# An antibody Fv against a bacterial monooxygenase

A histidine on one of the target's helices lay where three side chains of the antibody's first light-chain loop met. The target was an antibiotic biosynthesis monooxygenase from Gammaproteobacteria, possibly one domain of it. However plausible they appear, all structures and binding effects here were computed, not measured.

Target sequence: MSVYYLSARIRATDTQRLDETRRKLAELATVTRKEPACHLFSAFEDSQRSGDFILWECWEGKAGLEAHHAYRHTREYLAQELTEVVEITELTALLRKEL

Starting Fv: VH: EVQLVESGGGLVQPGGSLRLSCAASGFTMSDYYMNWVRQAPGKGLEWVGEIRGKAHEGTTHYAESVKGRFTISRDDSKNSLYLQMNSLKTEDTAVYYCARYKLFWVPAEDPDANKMPWGQGTTVTVSS VL: DIVMTQTPLSLSVTPGQPASISCKSSQSVNYYYTNSFLNWVLQKPGQSPQRLIYEASKRDSGVPDRFSGSGSGTDFTLKISRVEAEDVGVYYCMQSLKGFTFGQGTKLEIK

The two are predicted to dock like this:
Amino acid sequence: MSVYYLSARIRATDTQRLDETRRKLAELATVTRKEPACHLFSAFEDSQRSGDFILWECWEGKAGLEAHHAYRHTREYLAQELTEVVEITELTALLRKEL
Amino acid sequence: EVQLVESGGGLVQPGGSLRLSCAASGFTMSDYYMNWVRQAPGKGLEWVGEIRGKAHEGTTHYAESVKGRFTISRDDSKNSLYLQMNSLKTEDTAVYYCARYKLFWVPAEDPDANKMPWGQGTTVTVSS
Amino acid sequence: DIVMTQTPLSLSVTPGQPASISCKSSQSVNYYYTNSFLNWVLQKPGQSPQRLIYEASKRDSGVPDRFSGSGSGTDFTLKISRVEAEDVGVYYCMQSLKGFTFGQGTKLEIK
């Protein structure tokens, strides 16, 4: 029913594989945006901290995020352990619009 | 078949050292987190530490009670896990288990990856 | 550091009756606010530990369906719908998100 917004700071686990991490994260974002319950999934690299990334996400409820974590493409990415979560912030939209 | 076998336990004096081994078969150890867990006589389970897989360059973490005294390492060519215990204390007396763990896996590709095998344990006694 | 607290620490059950064990963590063990990395481990008398439940509610292969786990975040429960003699042992909850942390254990006995 309700949309569920969050952002996550994640960090590369191996700086020697940083180019691979950038590519694999971009691929994850591309496939994730095709999920039925995904309203937003954008990945950004922190320009002042190489190897730190910000994910900006919006889902069809927490159920949408749970479905995301169950998809093969997500599990394949997580099993490679290229990044780890630093911080997650749940968000409330200041001006909501119909999605 | 996935198996873990600990060895190297024994009697040692306080302040002494001992090295435990955990031999793995049926899986590639470096693809997993490997853990040491101990159990003092009549007590509950206590985590000792972990060594992560090669994706994290074998990073280790330890319980505060053993930090600085114990070192976890792995030899990929022998598919074996080690626990080097230095400056042993009587409170280190326990059965020591190794256990396999994986946070994330792809069930269709590796249905056994979610299994968490434990070894049979090896006993360490620290006394005078 | 995460602290896991189990209640009760000892449980005596008539065969065929249900049993319930509570586990509370001092911090959330959810990955990404969703998946709980909470496990239930059984150590039968004289045996090595064996995991029964992972991700709060998922049974390991070969675990009877009379065992069920529930909860999220910090509050978790293991239920045994119909206790059998083979269920005797010590049950531990264990978080596995950041290393392992075990609860104190709940000893289950048949009366």

That histidine was His69. Target residues carry no prefix, while H: and L: mark the antibody's heavy and light chains, each numbered sequentially. Every step made one substitution in the best design so far.

## CDR-H2 beside Asp14

The first step, H:E57K, replaced a glutamate lying close to the similarly charged Asp14. Predicted affinity increased, and the substitution was kept. The lysine rested against Asp14 and formed a salt bridge, so relief of charge repulsion probably helped.

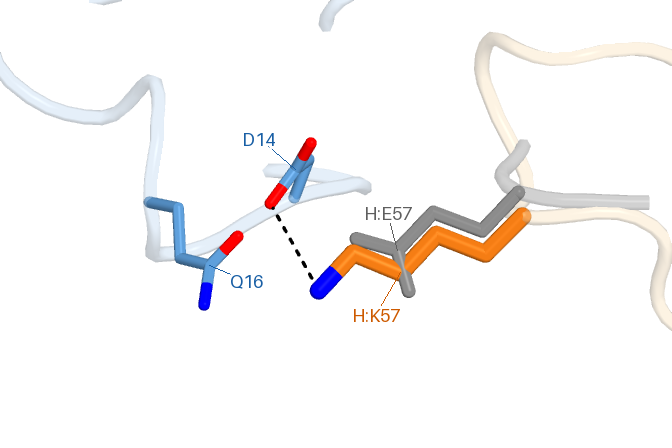
H:E57K near Asp14 and Gln16, with the old side chain gray, the new one orange and target residues blue. Throughout, dashed lines are the polar contacts of just the one model drawn; the text goes by what most predictions agree on, which may be fewer bonds.

## CDR-L1 around His69

L:N35I changed an asparagine that had no persistent contact with the target. The variant came out far ahead in the prediction and was carried forward. Isoleucine lay against His69, as did the neighboring L:Thr34, suggesting that the imidazole ring benefited from nonpolar cover.

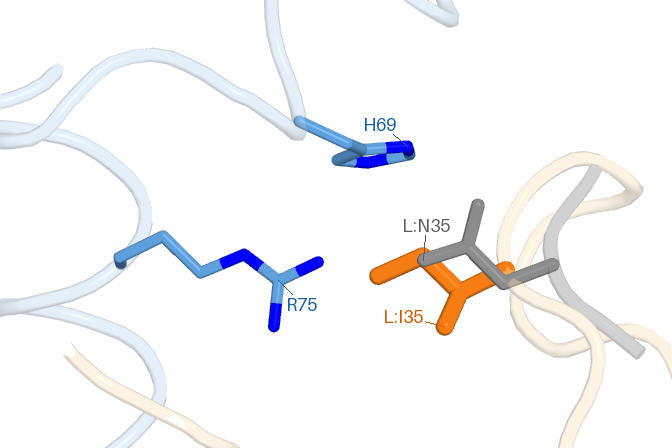
L:N35I with target residues His69 and Arg75.

Next, L:Y31L exchanged a tyrosine that touched Leu78 and Val85. Predicted affinity decreased sharply, so the tyrosine stayed. Leucine reached only Val85, and the adjacent L:Tyr32 lost Leu6, Ala8 and its hydrogen bond to Glu57, although contacts appeared elsewhere. The ring at L:31 may have helped to seat its neighbor.

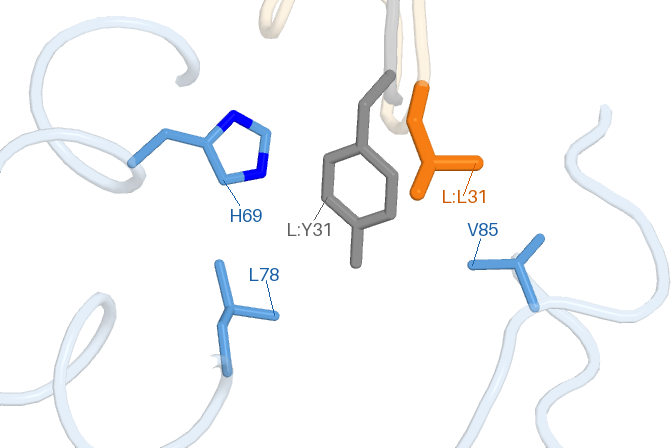
L:Y31L among His69, Leu78 and Val85.

L:Y32L altered the tyrosine that hydrogen-bonded to Glu57 and lay among Leu6, Ala8, Leu65, His69, Val85 and Ile88. This design was expected to be a weaker binder and was set aside. Leucine touched His69 and Leu78 alone, apparently too short to reach the strands and lacking a donor for the carboxylate.

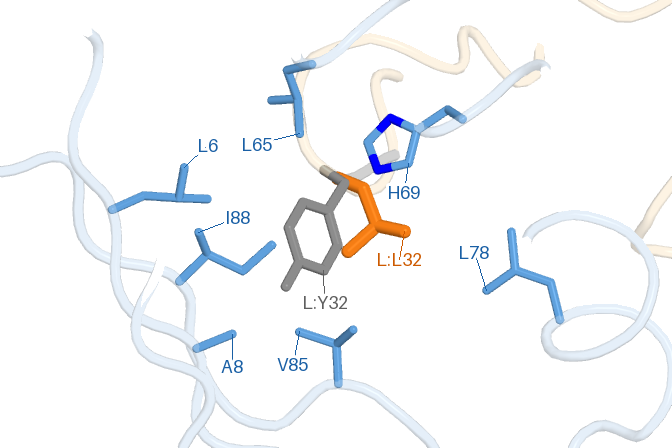
L:Y32L with Leu6, Ala8, Leu65, His69, Leu78, Val85 and Ile88.

## The Glu81 patch and the surface near Lys62

In H:H56R, the outgoing histidine touched Thr13 and Glu81 and hydrogen-bonded to the latter. The variant came out ahead in the prediction, becoming the best design so far. Arginine retained both neighbors and formed salt bridges with Glu81 and Glu84. Its reach and charge probably outweighed the loss of a backbone hydrogen bond between H:Ala55 and Thr13.

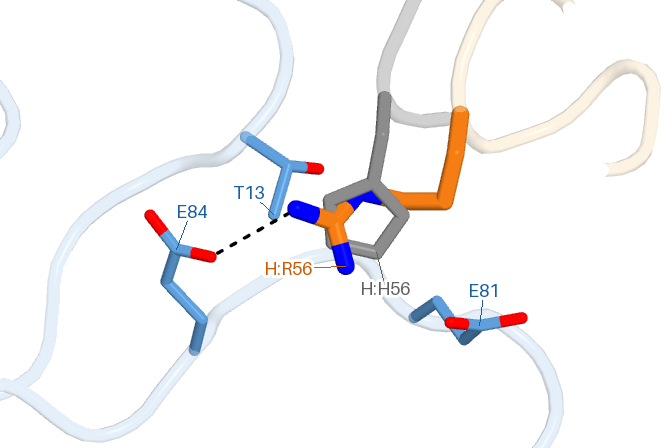
H:H56R beside Thr13, Glu81 and Glu84.

H:R56N then replaced the arginine that bridged those two glutamates. Predicted affinity decreased, and arginine was retained. Asparagine only grazed Thr13 and Glu81, while H:Trp105 lost contact with Arg75. A short, neutral amide seemed a poor substitute for a long cation.

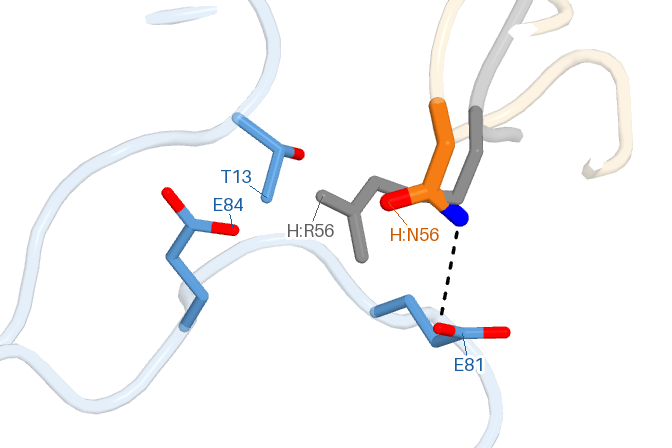
H:R56N with Thr13, Glu81 and Glu84.

L:Y33F removed the hydroxyl from a tyrosine that lay against Ile88 and Glu90 and made a backbone hydrogen bond to Lys62. The prediction hardly moved, and the substitution was not adopted. Phenylalanine preserved all those contacts, implying that the hydroxyl contributed little.

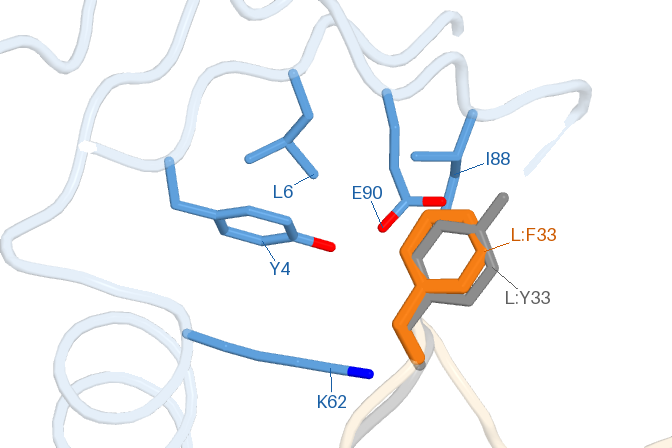
L:Y33F near Lys62, Ile88 and Glu90.

H:R56G deleted the side chain that touched Thr13 and paired with Glu81 and Glu84. The result was expected to be a much weaker binder and was discarded. Glycine scarcely reached Glu81. Besides forfeiting the salt bridges, it may have made the loop more flexible.

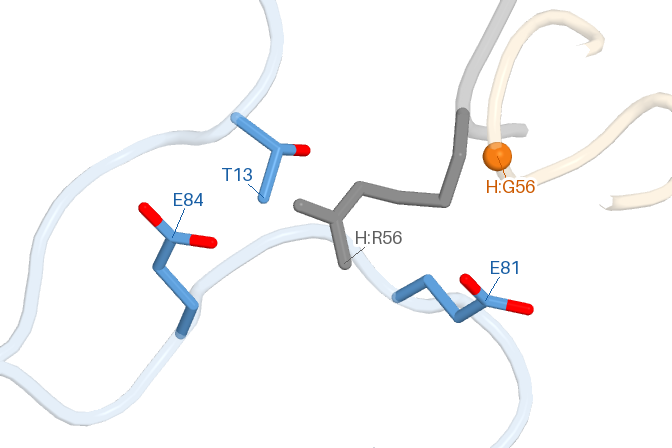
H:R56G alongside Thr13, Glu81 and Glu84.

With L:Y33V, a small branched residue replaced the ring lying on Ile88 and Glu90. Predicted affinity increased, and valine was carried forward. It gave up those contacts and the backbone hydrogen bond, settling against Lys62 and Leu65 instead. L:Tyr31 gained a hydrogen bond to the Val85 backbone and H:Phe104 reached Glu81, while some packing elsewhere was lost. A closer fit to the helix was a plausible cause, though the shifts were widespread.

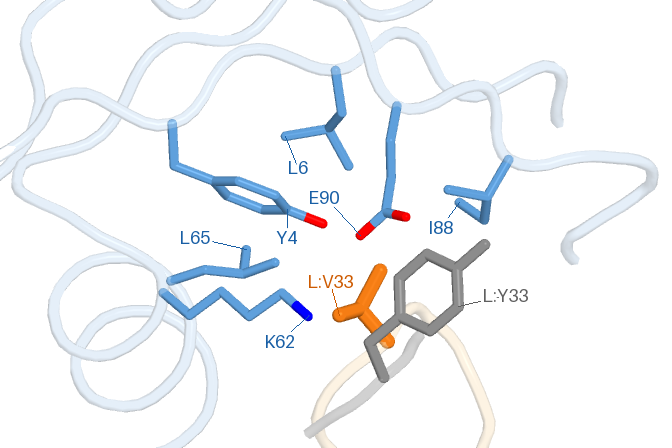
L:Y33V with Lys62, Leu65, Ile88 and Glu90.

## Polar contacts at Asp14 and His69

H:K57Y exchanged the lysine that formed a salt bridge with Asp14. The two designs were about level in the prediction, so lysine stayed. Tyrosine touched Asp14 and hydrogen-bonded to it. A neutral donor thus seemed sufficient, suggesting that the earlier gain had not depended on positive charge.

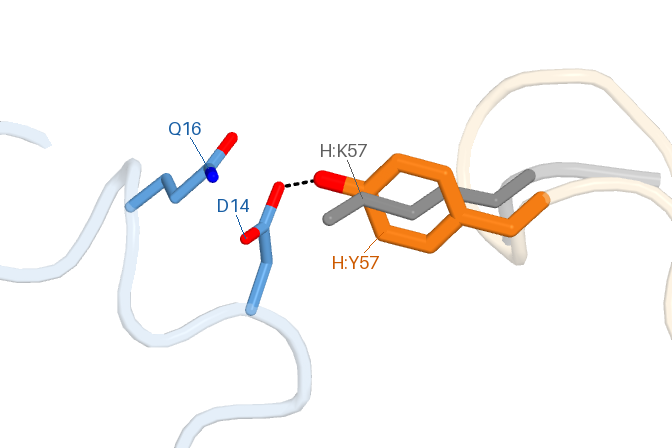
H:K57Y near Asp14 and Gln16.

L:T34D changed a threonine that contacted Leu65 and Glu66 and hydrogen-bonded to His69. The variant came out behind in the prediction and was dropped. Aspartate kept the hydrogen bond and touched Glu66 and His69, but both it and L:Val33 lacked contact with Leu65. Placing a carboxylate beside Glu66 may have added a penalty.

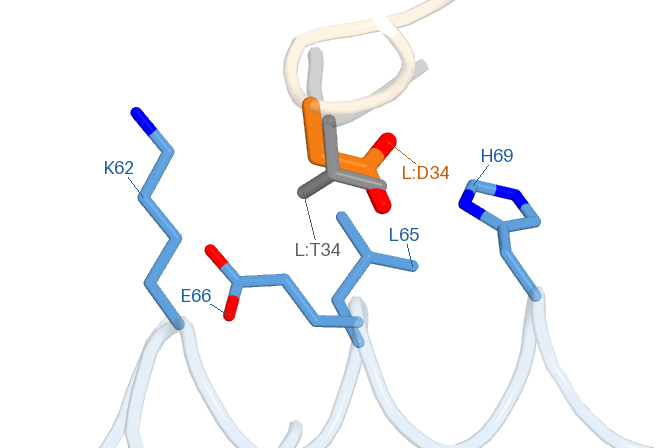
L:T34D beside Leu65, Glu66 and His69.

L:T34S took just the methyl group from the same threonine, where it sat against Leu65 and Glu66. Predicted affinity decreased, and threonine remained. Serine held the His69 hydrogen bond but lost both packing contacts, so the hydroxyl alone appeared insufficient.

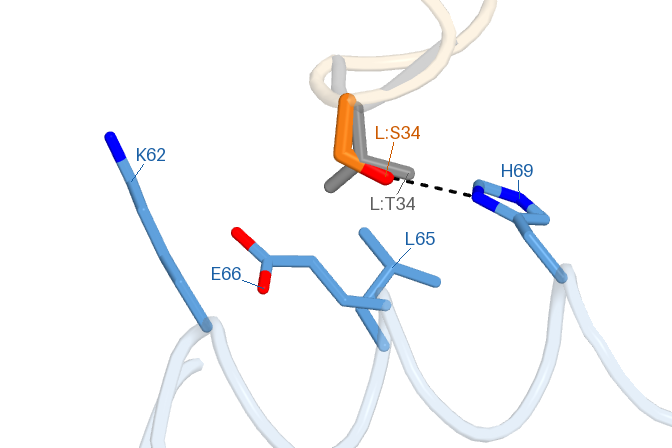
L:T34S with Lys62, Leu65, Glu66 and His69.

L:T34Q put a longer polar side chain in the threonine's place among Leu65, Glu66 and His69. A weaker binder was expected, and the substitution was not kept. Glutamine touched Glu66 and bonded to His69 but missed Leu65. All three replacements shared that loss, which pointed to threonine's combination of nonpolar packing and hydrogen bonding.

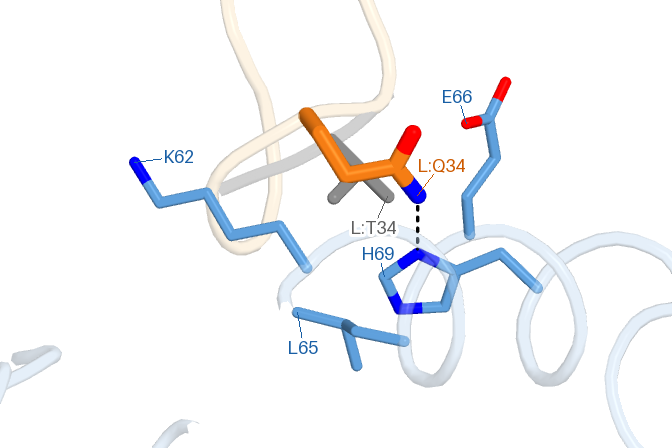
L:T34Q near Leu65, Glu66 and His69.

## CDR-L1 between helices and strands

L:V33P replaced the valine resting on Lys62 and Leu65. Proline came out behind in the prediction, leaving valine in place. Its ring met Leu6, Ile88 and Glu90, and L:Tyr31 lost its bond to the Val85 backbone. Like the aromatic residues at L:33, proline packed against the strands, consistent with helix contact being more valuable here.

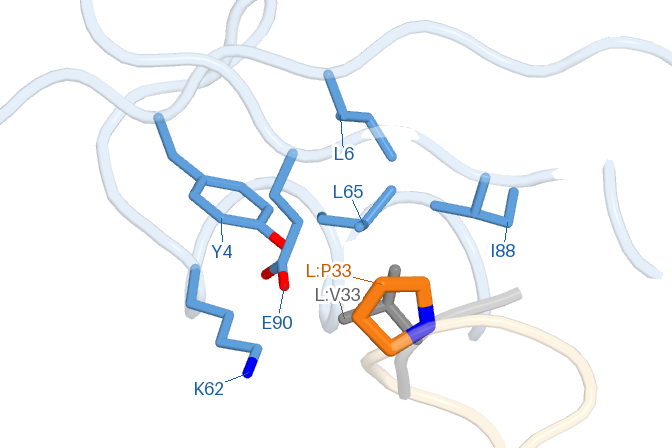
L:V33P with Leu6, Lys62, Leu65, Ile88 and Glu90.

L:Y31F altered the tyrosine that touched Val85 and hydrogen-bonded to its backbone. Predicted affinity was essentially unchanged, and tyrosine was retained. Phenylalanine lost the bond but contacted both Leu78 and Val85. Taken with the leucine variant, this suggested that the aromatic ring mattered more than the hydroxyl.

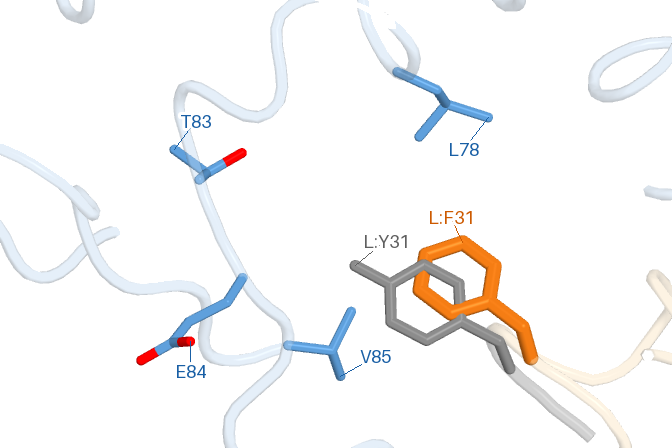
L:Y31F beside Leu78 and Val85.

## CDR-H3 and CDR-L2 near Arg75

H:P107L exchanged a proline lying against Arg72 and Arg75. The variant came out neither ahead nor behind in the prediction and was not adopted. Leucine only brushed Ala70 and Arg72. H:Val106 gained contact with Glu76, whereas H:Phe104 lost Glu81 and H:Trp105 lost Arg75. The contacts did not explain why these losses cost so little.

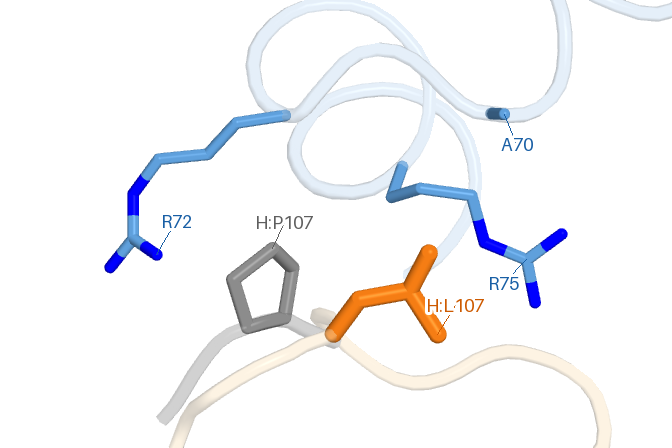
H:P107L with Ala70, Arg72 and Arg75.

L:K58N replaced a lysine with no lasting partner on the target. Predicted affinity stayed about the same, and lysine was kept. Asparagine found no partner either, and although L:Val33 gained contact with Ile88, L:58 probably lay outside the working interface.

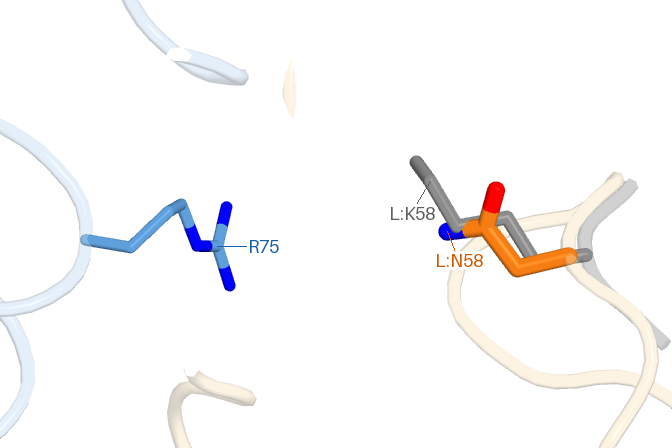
L:K58N shown with Arg75.

## The interface as a whole

The best design overall carried H:H56R, H:E57K, L:Y33V and L:N35I. It came out far ahead of the start in the prediction, with a confidently modelled interface.

Final Fv: VH: EVQLVESGGGLVQPGGSLRLSCAASGFTMSDYYMNWVRQAPGKGLEWVGEIRGKARKGTTHYAESVKGRFTISRDDSKNSLYLQMNSLKTEDTAVYYCARYKLFWVPAEDPDANKMPWGQGTTVTVSS VL: DIVMTQTPLSLSVTPGQPASISCKSSQSVNYYVTISFLNWVLQKPGQSPQRLIYEASKRDSGVPDRFSGSGSGTDFTLKISRVEAEDVGVYYCMQSLKGFTFGQGTKLEIK

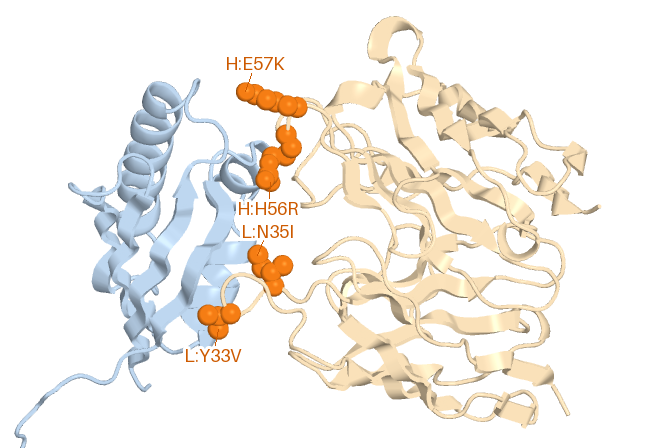
The final complex, with the target pale blue, the binder pale orange and side chains that differ from the start as orange spheres.

Against this target, the predictions favored a closely fitted CDR-L1. That meant an aromatic ring at L:31 beside Val85, a tyrosine at L:32 reaching Glu57, and a small branched residue at L:33 against Lys62 and Leu65. Threonine at L:34 served both Leu65 and His69, and a nonpolar side chain at L:35 covered the histidine. In CDR-H2, they favored a long cation at H:56 for Glu81 and Glu84, and either a cation or a neutral hydrogen-bond donor at H:57 for Asp14. H:107 and L:58 each tolerated the one substitution tried.

The predictions disfavored acidic side chains beside Asp14 or Glu66, leucine in place of the rings at L:31 and L:32, proline at L:33, replacements at L:34 that lost Leu65, and short, neutral residues at H:56.